Designing a minibinder against Branchiostoma acylphosphatase

Target sequence: MRYKYVGGLSTLLLCLLMGLTASKDQPPEEQQCVAMPNLVSVEYEIHGNVQGVFFRAYTEEQASRLGLVGWVRNTRRGTVDGVVQGRREQVKQMKQWLEFTGSPMSRIERATFRNEKDISKLDFDRFKITY

Starting binder sequence: DVEKFYKKYFKKVKKYEKENGGPTPESQEFASLLDKLRDSRPSEKELKKFKKSLKKQSKKKSKFYKKLEKSPQ

Here is the predicted structure of the unmutated complex.
């Protein structure tokens, strides 16, 4: 009764998602994606005209839309920095958004990404704006 | 609470800019003011003062502020 390997459904769902990303080179679904952590953590800092233009609000919205967790803040240097964590494909999309899109009125001059690493668990329960 | 207020008005500004075909000088100015308000960690009194100022702006015949106050979420 305490055998909580109900991950059959959740694991199967994750394996299907992983199978889609590997469908070209490997047999689909279940085989190598069982209990596979595909979570990534990355720190970012965005330079440019990025404060006072809802950059943080749009970042929170985009991260939430992608199912990512972490945080974003304005710095005293005039930049926006934070951490984002989640599935590799969604973190990749978030990095592209942070570097090339941002909020409608922002002007992104440079994005830096640091300490990108695979993680076994998320360190946050949601994405939020912080101080 | 400032977080609820911020989120509510962020959504209202987004809707306004979409319907207007893009940002306006007034919507950009309001975005900056709202971001600064959040960063200041306002007390309930300071938040109330900001809300009162917003209502005053809507009575000055500003098209942006009138739409902002009337727009549903």
């Amino acid at each position: 009764m305490r055998y909580k390997y109900v991950g059959g459904l959740s694991t199967l769902l994750l394996c299907l998602l992983m199978g889609l990303t590997a469908s070209k080179d490997q047999p689909p679904e279940e085989q190598q994606c069982v209990a596979m952590p595909n979570l990534v953590s990355v720190e970012y800092e965005i330079h440019g005209n990025v404060q006072g233009v809802f950059f943080r609000a749009y970042t929170e919205e985009q991260a939430s839309r992608l199912g990512l967790v972490g945080w974003v803040r304005n710095t005293r240097r005039g930049t926006v920095d934070g951490v984002v964590q989640g599935r590799r494909e969604q973190v990749k999309q978030m990095k592209q958004w942070l570097e090339f899109t941002g909020s409608p009125m922002s002007r992104i001059e440079r994005a830096t990404f640091r300490n990108e690493k695979d993680i076994s668990k998320l360190d946050f329960d949601r994405f939020k704006i912080t101080y | 609470d400032v977080e609820k207020f911020y989120k509510k008005y962020f959504k209202k500004v987004k809707k306004y800019e979409k319907e207007n075909g893009g940002p306006t000088p007034e919507s950009q100015e309001f975005a900056s003011l709202l971001d600064k308000l959040r960063d200041s960690r306002p007390s309930e009194k300071e938040l109330k003062k900001f809300k009162k100022s917003l209502k005053k702006q809507s009575k000055k015949k500003s098209k942006f502020y009138k739409k902002l106050e009337k727009s549903p979420q």

Every structure and every verdict on binding here comes from computation, not from experiment.

1. The best design so far, called the template, is at first the starting binder. What does Phe10→Tyr, in its first helix, do? Result: Predicted affinity decreases sharply. The binder's Phe10 lies against the target's Phe54, Ala57 and Tyr58. Tyrosine keeps all three contacts and adds a hydrogen bond to target Glu61, while the binder's contacts with target Tyr131 rearrange. These contacts do not explain the loss, though partly burying a hydroxyl may cost more than the new bond returns.

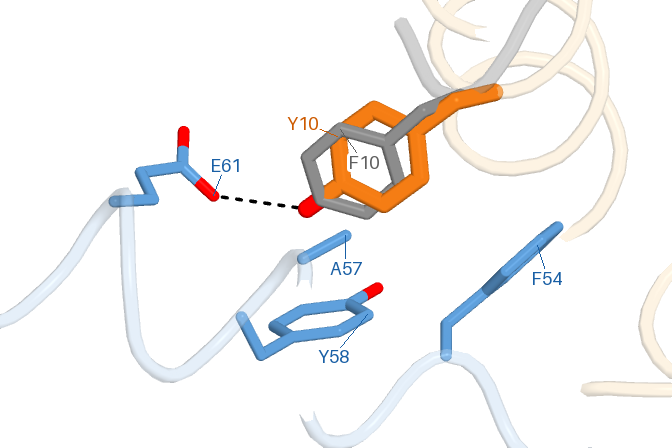
Phe10→Tyr beside target Phe54, Ala57, Tyr58 and Glu61, with the old side chain gray, the new one orange and target residues blue. In every panel, a dashed line is a polar contact in that particular model; the text follows the consensus of the predictions, so the two can differ.

2. How does the template respond to Tyr6→Phe + Gln28→Glu + Asp35→Asn, spread over its first and second helices? Result: The calculation strongly disfavors the variant and finds no reliable pose. In the template, Tyr6 touches target Phe54 and Ala57, and Gln28 touches target Met105. The binder's Asp35 hydrogen-bonds to the backbone of the target loop Gly52–Val53–Phe54 and forms a salt bridge with target Arg56. Removing that charge is a plausible cause, but the three changes cannot be separated.

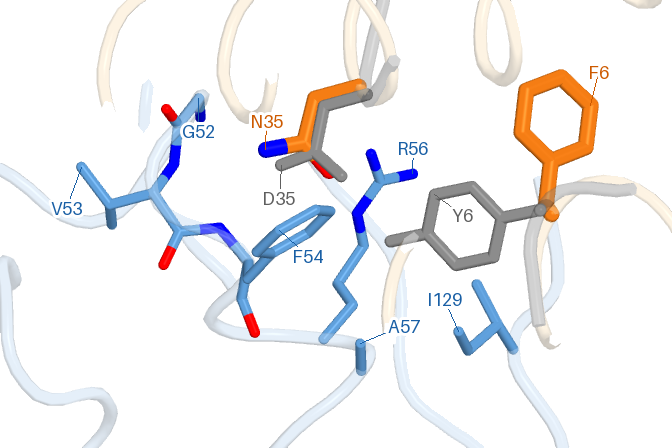
Asp35→Asn and Tyr6→Phe, laid onto the template's pose near target Gly52, Val53, Phe54, Arg56 and Ala57.

3. What follows from Pro23→Phe + Gln28→Trp + Asp35→Val, in the connecting loop and second helix? Result: Predicted affinity falls steeply, and the binder's placement becomes uncertain. The binder's Pro23 and Gln28 both rest on target Met105, where two large rings might be hard to fit. Valine also has none of the side-chain oxygens with which Asp35 holds the target's backbone and Arg56. Any of these could contribute.

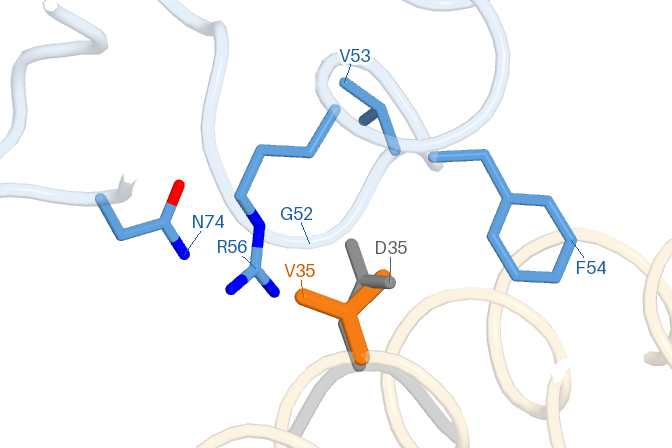
Asp35→Val, laid onto the template's pose near target Gly52, Val53, Phe54, Arg56 and Asn74.

4. What is the effect of Phe10→Lys, in the first helix? Result: This variant is heavily disfavored by the calculation, with no dependable model of the complex. Lysine puts a flexible, charged chain where a flat ring covered the target's Phe54, Ala57 and Tyr58. Target Glu61 is nearby, but the patch itself is largely nonpolar and probably a poor setting for a charge.

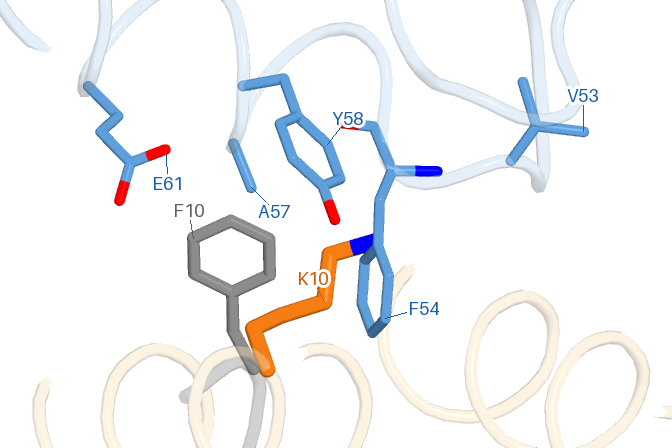
Phe10→Lys, laid onto the template's pose near target Phe54, Ala57, Tyr58 and Glu61.

5. How does Lys14→Leu + Glu17→Asp + Ala31→Ser fare, with changes in both helices? Result: There is a large decrease in predicted affinity, and no pose can be trusted. The binder's Lys14 lies along target Tyr58 and pairs with Glu61, a salt bridge leucine cannot make. Its Glu17 only grazes Tyr58, while its Ala31 sits on target Phe54, where serine would add polarity. The missing salt bridge is a reasonable suspect, though it is not tested alone here.

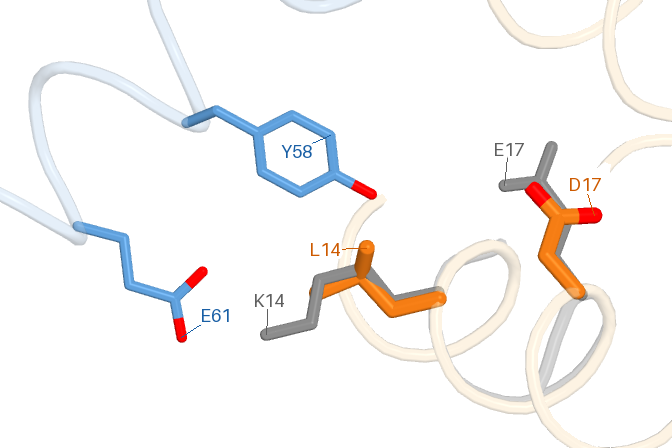
Lys14→Leu and Glu17→Asp near target Tyr58 and Glu61.

6. What happens with Lys14→Arg + Pro23→His + Arg38→Trp, in the first helix, loop and second helix respectively? Result: Predicted affinity is essentially unchanged, and the template stays. On the binder, Arg14 preserves the contact with target Tyr58 and the salt bridge to Glu61, and His23 still touches target Met105. Trp38 rests on target Ile129 and Tyr131, giving up the old hydrogen bonds there but removing a positive charge close to target Arg56. Each change may be harmless, or gains and losses may cancel.

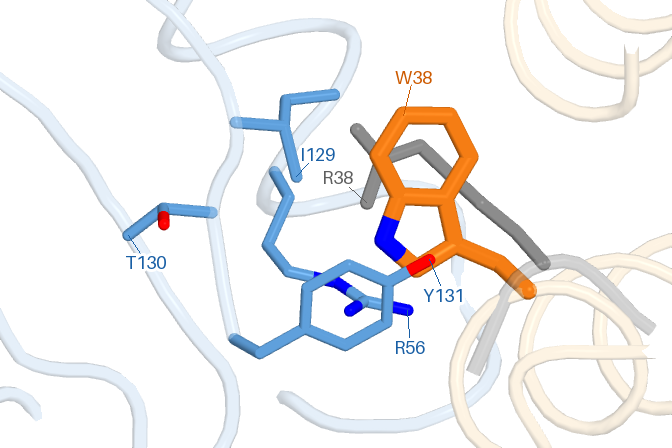
Arg38→Trp among target Arg56, Ile129, Thr130 and Tyr131.

7. What about Lys14→Tyr + Pro23→Ser + Ala31→Tyr, across the same three segments? Result: The calculation goes strongly against this variant and cannot place it with confidence. Tyr14 lacks the charge that pairs with target Glu61, and Ser23 offers target Met105 less nonpolar surface. Tyr31 brings a large ring to a spot where a methyl group already reaches target Phe54. Crowding is plausible, but no single change can be blamed.

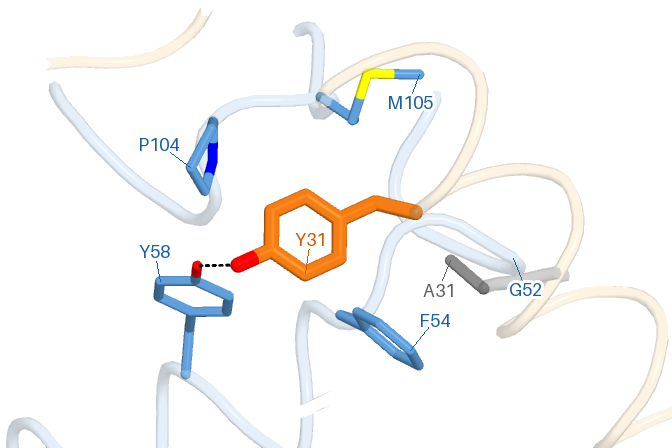
Ala31→Tyr near target Gly52, Phe54, Tyr58, Pro104 and Met105.

8. How does the binder take Phe10→Trp + Ala31→Met + Asp39→Leu, in its two helices? Result: Predicted affinity decreases greatly, leaving no convincing pose. Binder positions 10 and 31 both touch target Phe54, so enlarging them together may overfill the space around that ring. Leucine also removes the salt bridge from binder Asp39 to target Arg56, along with its hydrogen bond to Asn74. Steric and electrostatic costs cannot be told apart here.

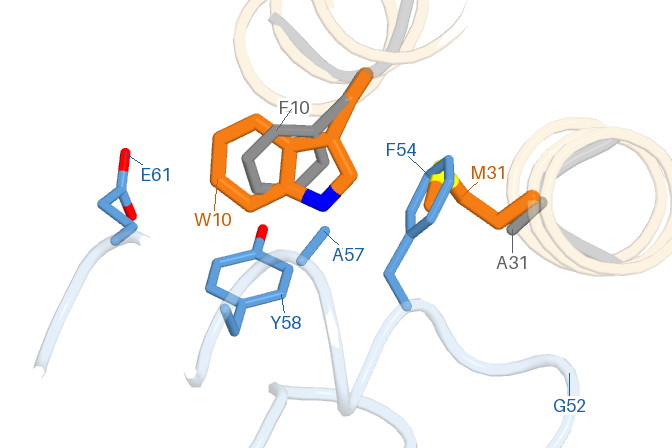
Phe10→Trp and Ala31→Met, laid onto the template's pose near target Gly52, Phe54, Ala57 and Tyr58.

9. What comes of Phe10→Met + Gln28→Ile + Asp39→Tyr, also in the two helices? Result: The variant is disfavored by a wide margin, and its modelled position is unreliable. Methionine is nonpolar but lacks the flat face that Phe10 presents to the target's Phe54 and Tyr58. Ile28 puts a branched side chain where glutamine met target Met105, and Tyr39 gives up the charge facing target Arg56. The loss could come from any or all of them.

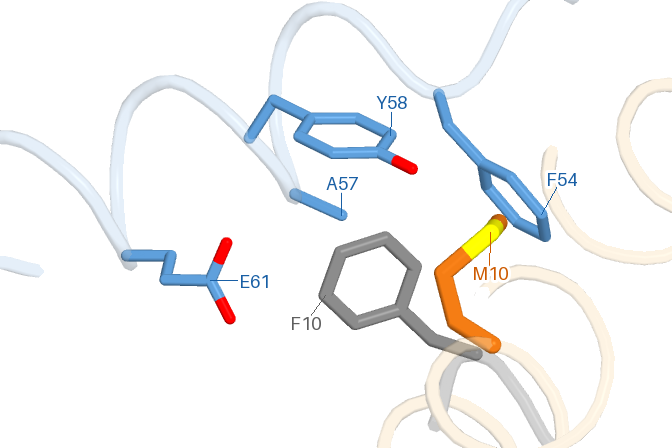
Phe10→Met, laid onto the template's pose near target Phe54, Ala57, Tyr58 and Glu61.

10. What does Phe10→Leu do on its own in the first helix? Result: Predicted affinity drops a long way, with no credible pose. Leucine is hydrophobic and suits a helix, so those properties seem insufficient against the target's Phe54, Ala57 and Tyr58. Together with the tyrosine and lysine variants, this suggests that the patch prefers the size and shape of a plain phenyl ring.

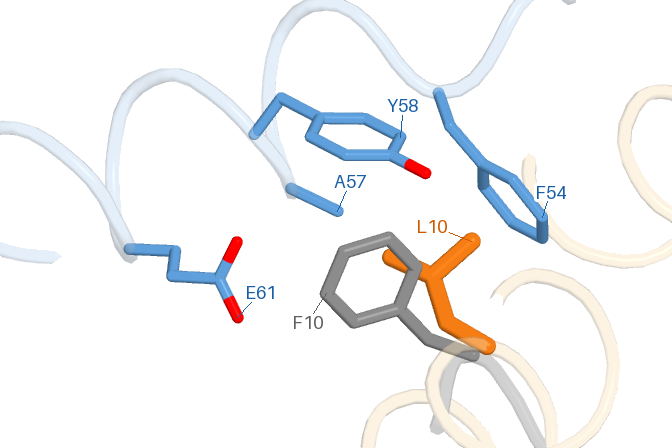
Phe10→Leu, laid onto the template's pose near target Phe54, Ala57, Tyr58 and Glu61.

11. What is the outcome of Pro23→Ala, in the loop between the helices? Result: Predicted affinity decreases. Alanine still touches target Met105, but farther along the binder Asp35 loses its hydrogen bonds to the backbone of target Gly52 and Val53, and Asp39 loses its bond to target Asn74. The smaller side chain may support the loop less well, letting the second helix shift.

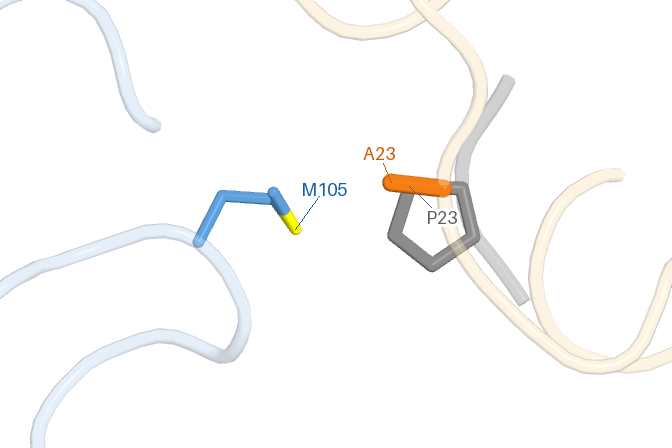
Pro23→Ala beside target Met105.

12. How does Lys14→Arg + Asp35→Asn + Arg38→His, in the two helices, compare with the template? Result: It is disfavored by the calculation. The binder's Arg14 keeps the contacts of lysine, and His38 trades target Ile129 for a hydrogen bond to Arg56 and packing on Tyr131. Asn35 stays against target Gly52 and Phe54 but loses all three backbone hydrogen bonds, and its salt bridge to Arg56 becomes a hydrogen bond. Binder Tyr6 also leaves target Ala57. The weakened network at position 35 is a likely cause, though not an isolated one.

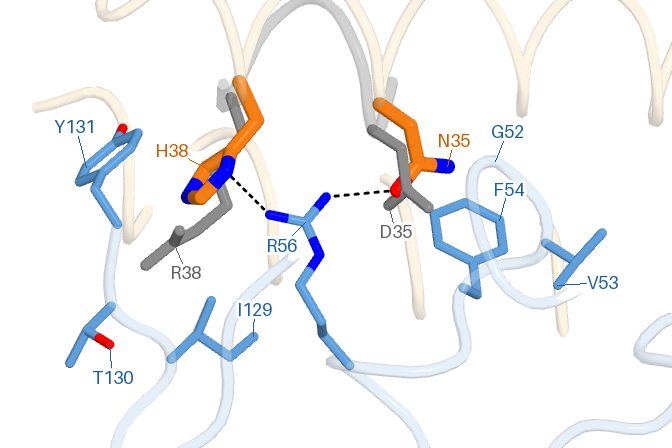
Asp35→Asn and Arg38→His near target Gly52, Val53, Phe54, Arg56, Ile129 and Tyr131.

13. What is the outcome of Pro23→Val, in the connecting loop? Result: Predicted affinity increases, and this variant becomes the template. Valine rests on target Met105 just as proline does, so the contacts alone do not account for the gain. Since alanine does worse here, one possibility is that valine's branched, nonpolar side chain fills the space beside the methionine better than either.

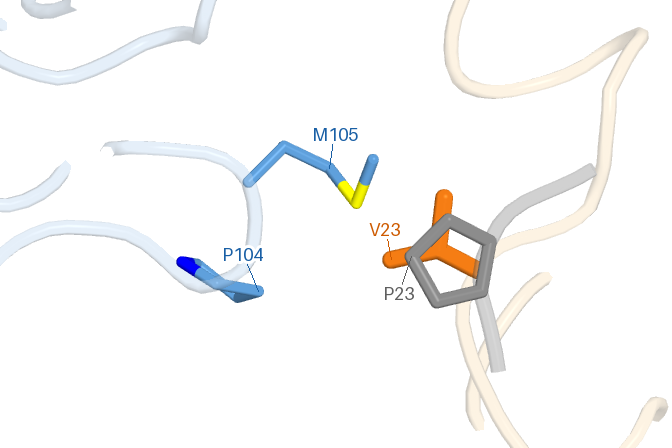
Pro23→Val beside target Pro104 and Met105.

14. With Val23 in place, what does Asp35→His do in the second helix? Result: The calculation strongly disfavors it and yields no trustworthy pose. In the template, Asp35 hydrogen-bonds to the backbone of target Gly52, Val53 and Phe54 and forms a salt bridge with Arg56. A carboxylate is well suited to gathering backbone NH groups next to an arginine. A bulkier ring with no negative charge probably cannot do the same.

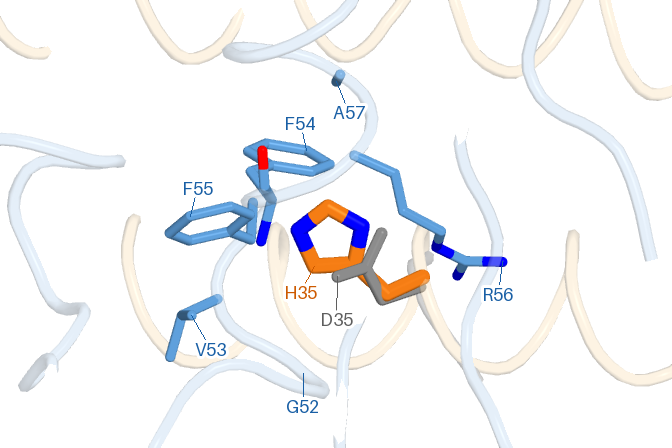
Asp35→His, laid onto the template's pose near target residues Gly52 through Ala57.

15. How does Lys14→Met, in the first helix, affect the design? Result: A large decrease in predicted affinity follows. Methionine touches target Glu61 but loses both the salt bridge and the packing on Tyr58. Elsewhere, binder Glu3 and Glu17 gain hydrogen bonds to target Tyr131 and Tyr58 respectively, while binder Arg38 nears the like-charged target Arg56 and backbone hydrogen bonds at binder positions 35 and 38 disappear. Methionine is similar to lysine in length, so the positive charge appears to be what matters.

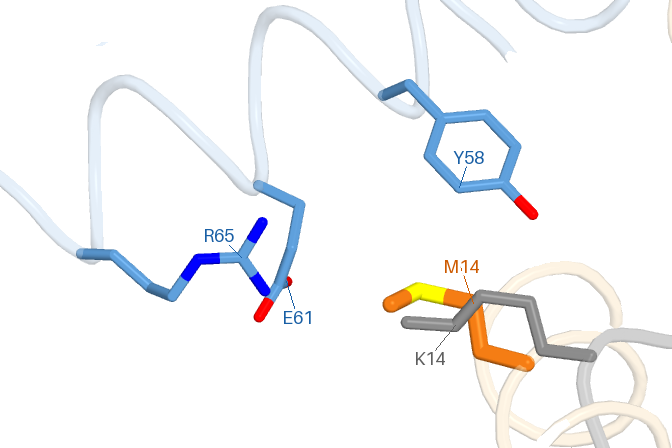
Lys14→Met near target Tyr58, Glu61 and Arg65.

16. What happens with Glu17→Ile + Asp35→Glu + Arg38→Lys, in the two helices? Result: The calculation favors this variant, and all three changes join Val23 in the template. The binder's Glu35 keeps the three backbone hydrogen bonds and the salt bridge to target Arg56. Lys38 stays on target Ile129 without the backbone bond to Tyr131, and Ile17 brushes target Tyr58 and Met105. Packing spreads: binder Lys14 now presses on target Glu61, Val23 on Pro104 and Ala31 on Met105, although binder Asp39 loses its bond to Asn74. The binder may be seated more snugly, but the credit belongs to the set.

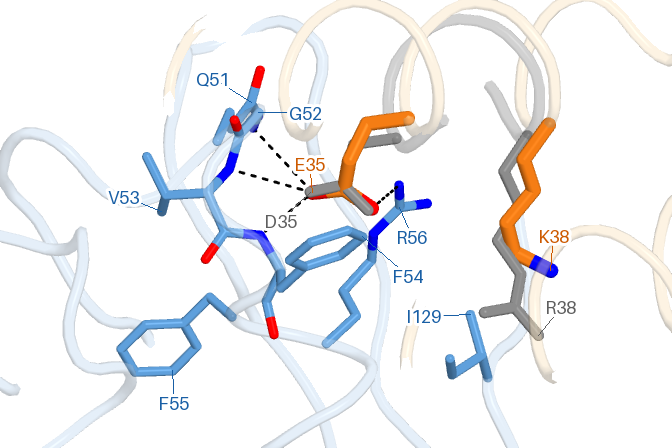
Asp35→Glu and Arg38→Lys near target Gly52, Val53, Phe54, Arg56 and Ile129.

17. What does Lys38→Tyr do in the second helix of this template? Result: Predicted affinity holds about steady, so Lys38 is kept. Both side chains lie against target Ile129, lysine presumably with its hydrocarbon stem and tyrosine with its ring. The position seems to accept quite different side chains and to have no need of a positive charge.

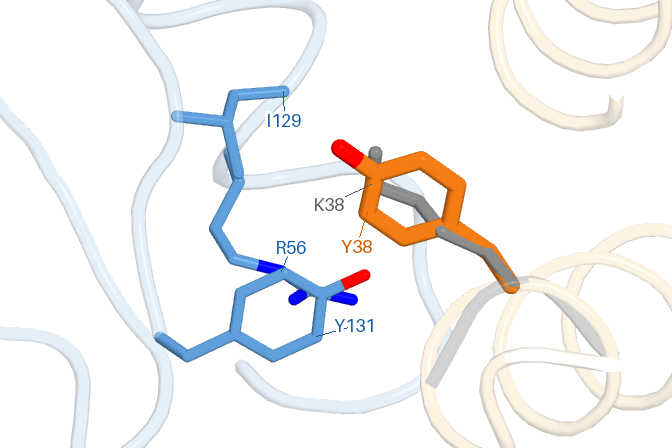
Lys38→Tyr near target Arg56, Ile129 and Tyr131.

18. What is the effect of Leu34→Trp, in the same helix? Result: Predicted affinity decreases steeply. Tryptophan still touches target Phe54, but binder Tyr6 loses its contact with that ring and Val23 comes away from target Pro104. Binder Lys38 gains a contact with target Tyr131. The larger side chain probably displaces its neighbors around Phe54 and disturbs the fit.

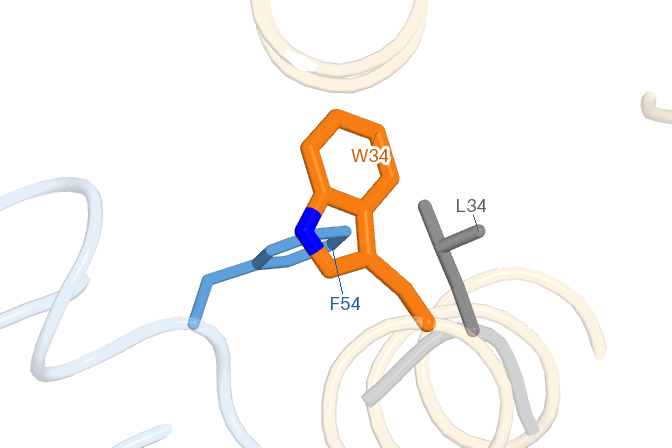
Leu34→Trp beside target Phe54.

19. How does Gln28→Tyr + Ala31→Ser + Lys38→Tyr fare, all in the second helix? Result: The variant is disfavored by the calculation, and the template stands. The binder's Tyr28 keeps target Met105 and adds packing on Val53 and a hydrogen bond to Asn49. Ser31 retains target Phe54 and Met105, and Tyr38 reaches Tyr131 as well as Ile129. However, binder Glu35 loses its bonds to the backbone of target Gly52 and Val53, which may outweigh the additions. Because Lys38→Tyr alone is neutral, suspicion falls on the other two changes.

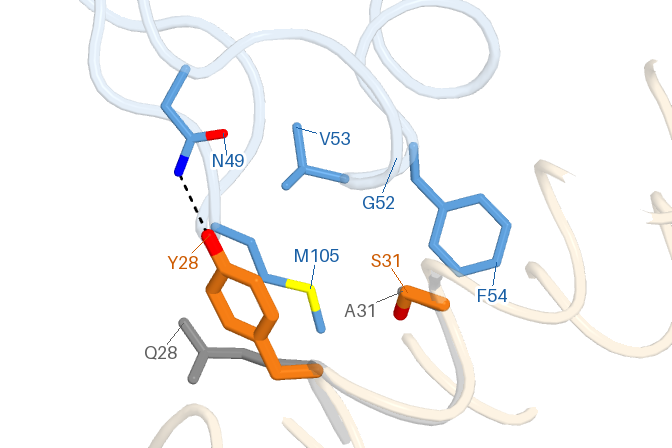
Ala31→Ser and Gln28→Tyr near target Asn49, Gly52, Val53, Phe54 and Met105.

The best design overall is variant 16, which carries Glu17→Ile + Pro23→Val + Asp35→Glu + Arg38→Lys. Its predicted affinity is far higher than that of the starting binder, and its interface is modelled with confidence.

Final binder sequence: DVEKFYKKYFKKVKKYIKENGGVTPESQEFASLLEKLKDSRPSEKELKKFKKSLKKQSKKKSKFYKKLEKSPQ

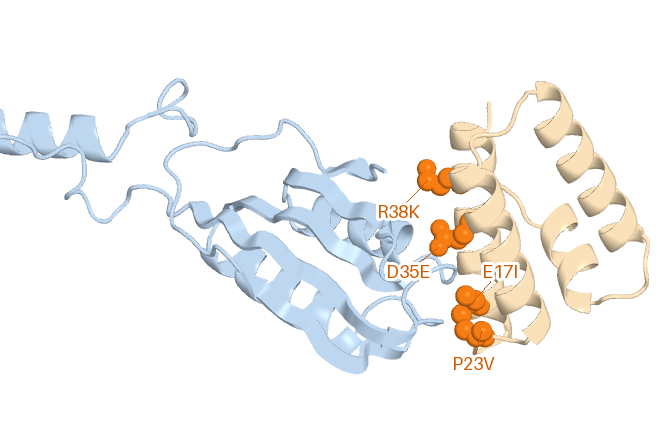
The whole final complex, with the target pale blue, the binder pale orange and the side chains that differ from the start as orange spheres.

For this target, the predictions favor a close nonpolar fit around its Phe54, supplied by the binder's Tyr6, Phe10, Val13, Ala31 and Leu34. Phenylalanine is preferred to everything tried at position 10, and leucine to tryptophan at 34. Position 31 seems best left as alanine, although it is only changed in combinations.

They also favor a carboxylate at binder position 35, bonded to the backbone of the target's Gly52–Val53–Phe54 loop and paired with Arg56. Binder Asp39 adds a second salt bridge to that arginine. Position 14 calls for a long, positive side chain that lies on target Tyr58 and reaches Glu61. At target Pro104 and Met105, valine is the preferred residue at binder position 23, with Gln28 also on Met105. Position 38, over target Ile129, is more forgiving, and binder Arg41 rests on nearby Tyr131.

The calculations argue against removing the charges at binder positions 14 and 35, adding bulk around target Phe54, and gaining peripheral contacts at the expense of the hydrogen bonds to the target's loop.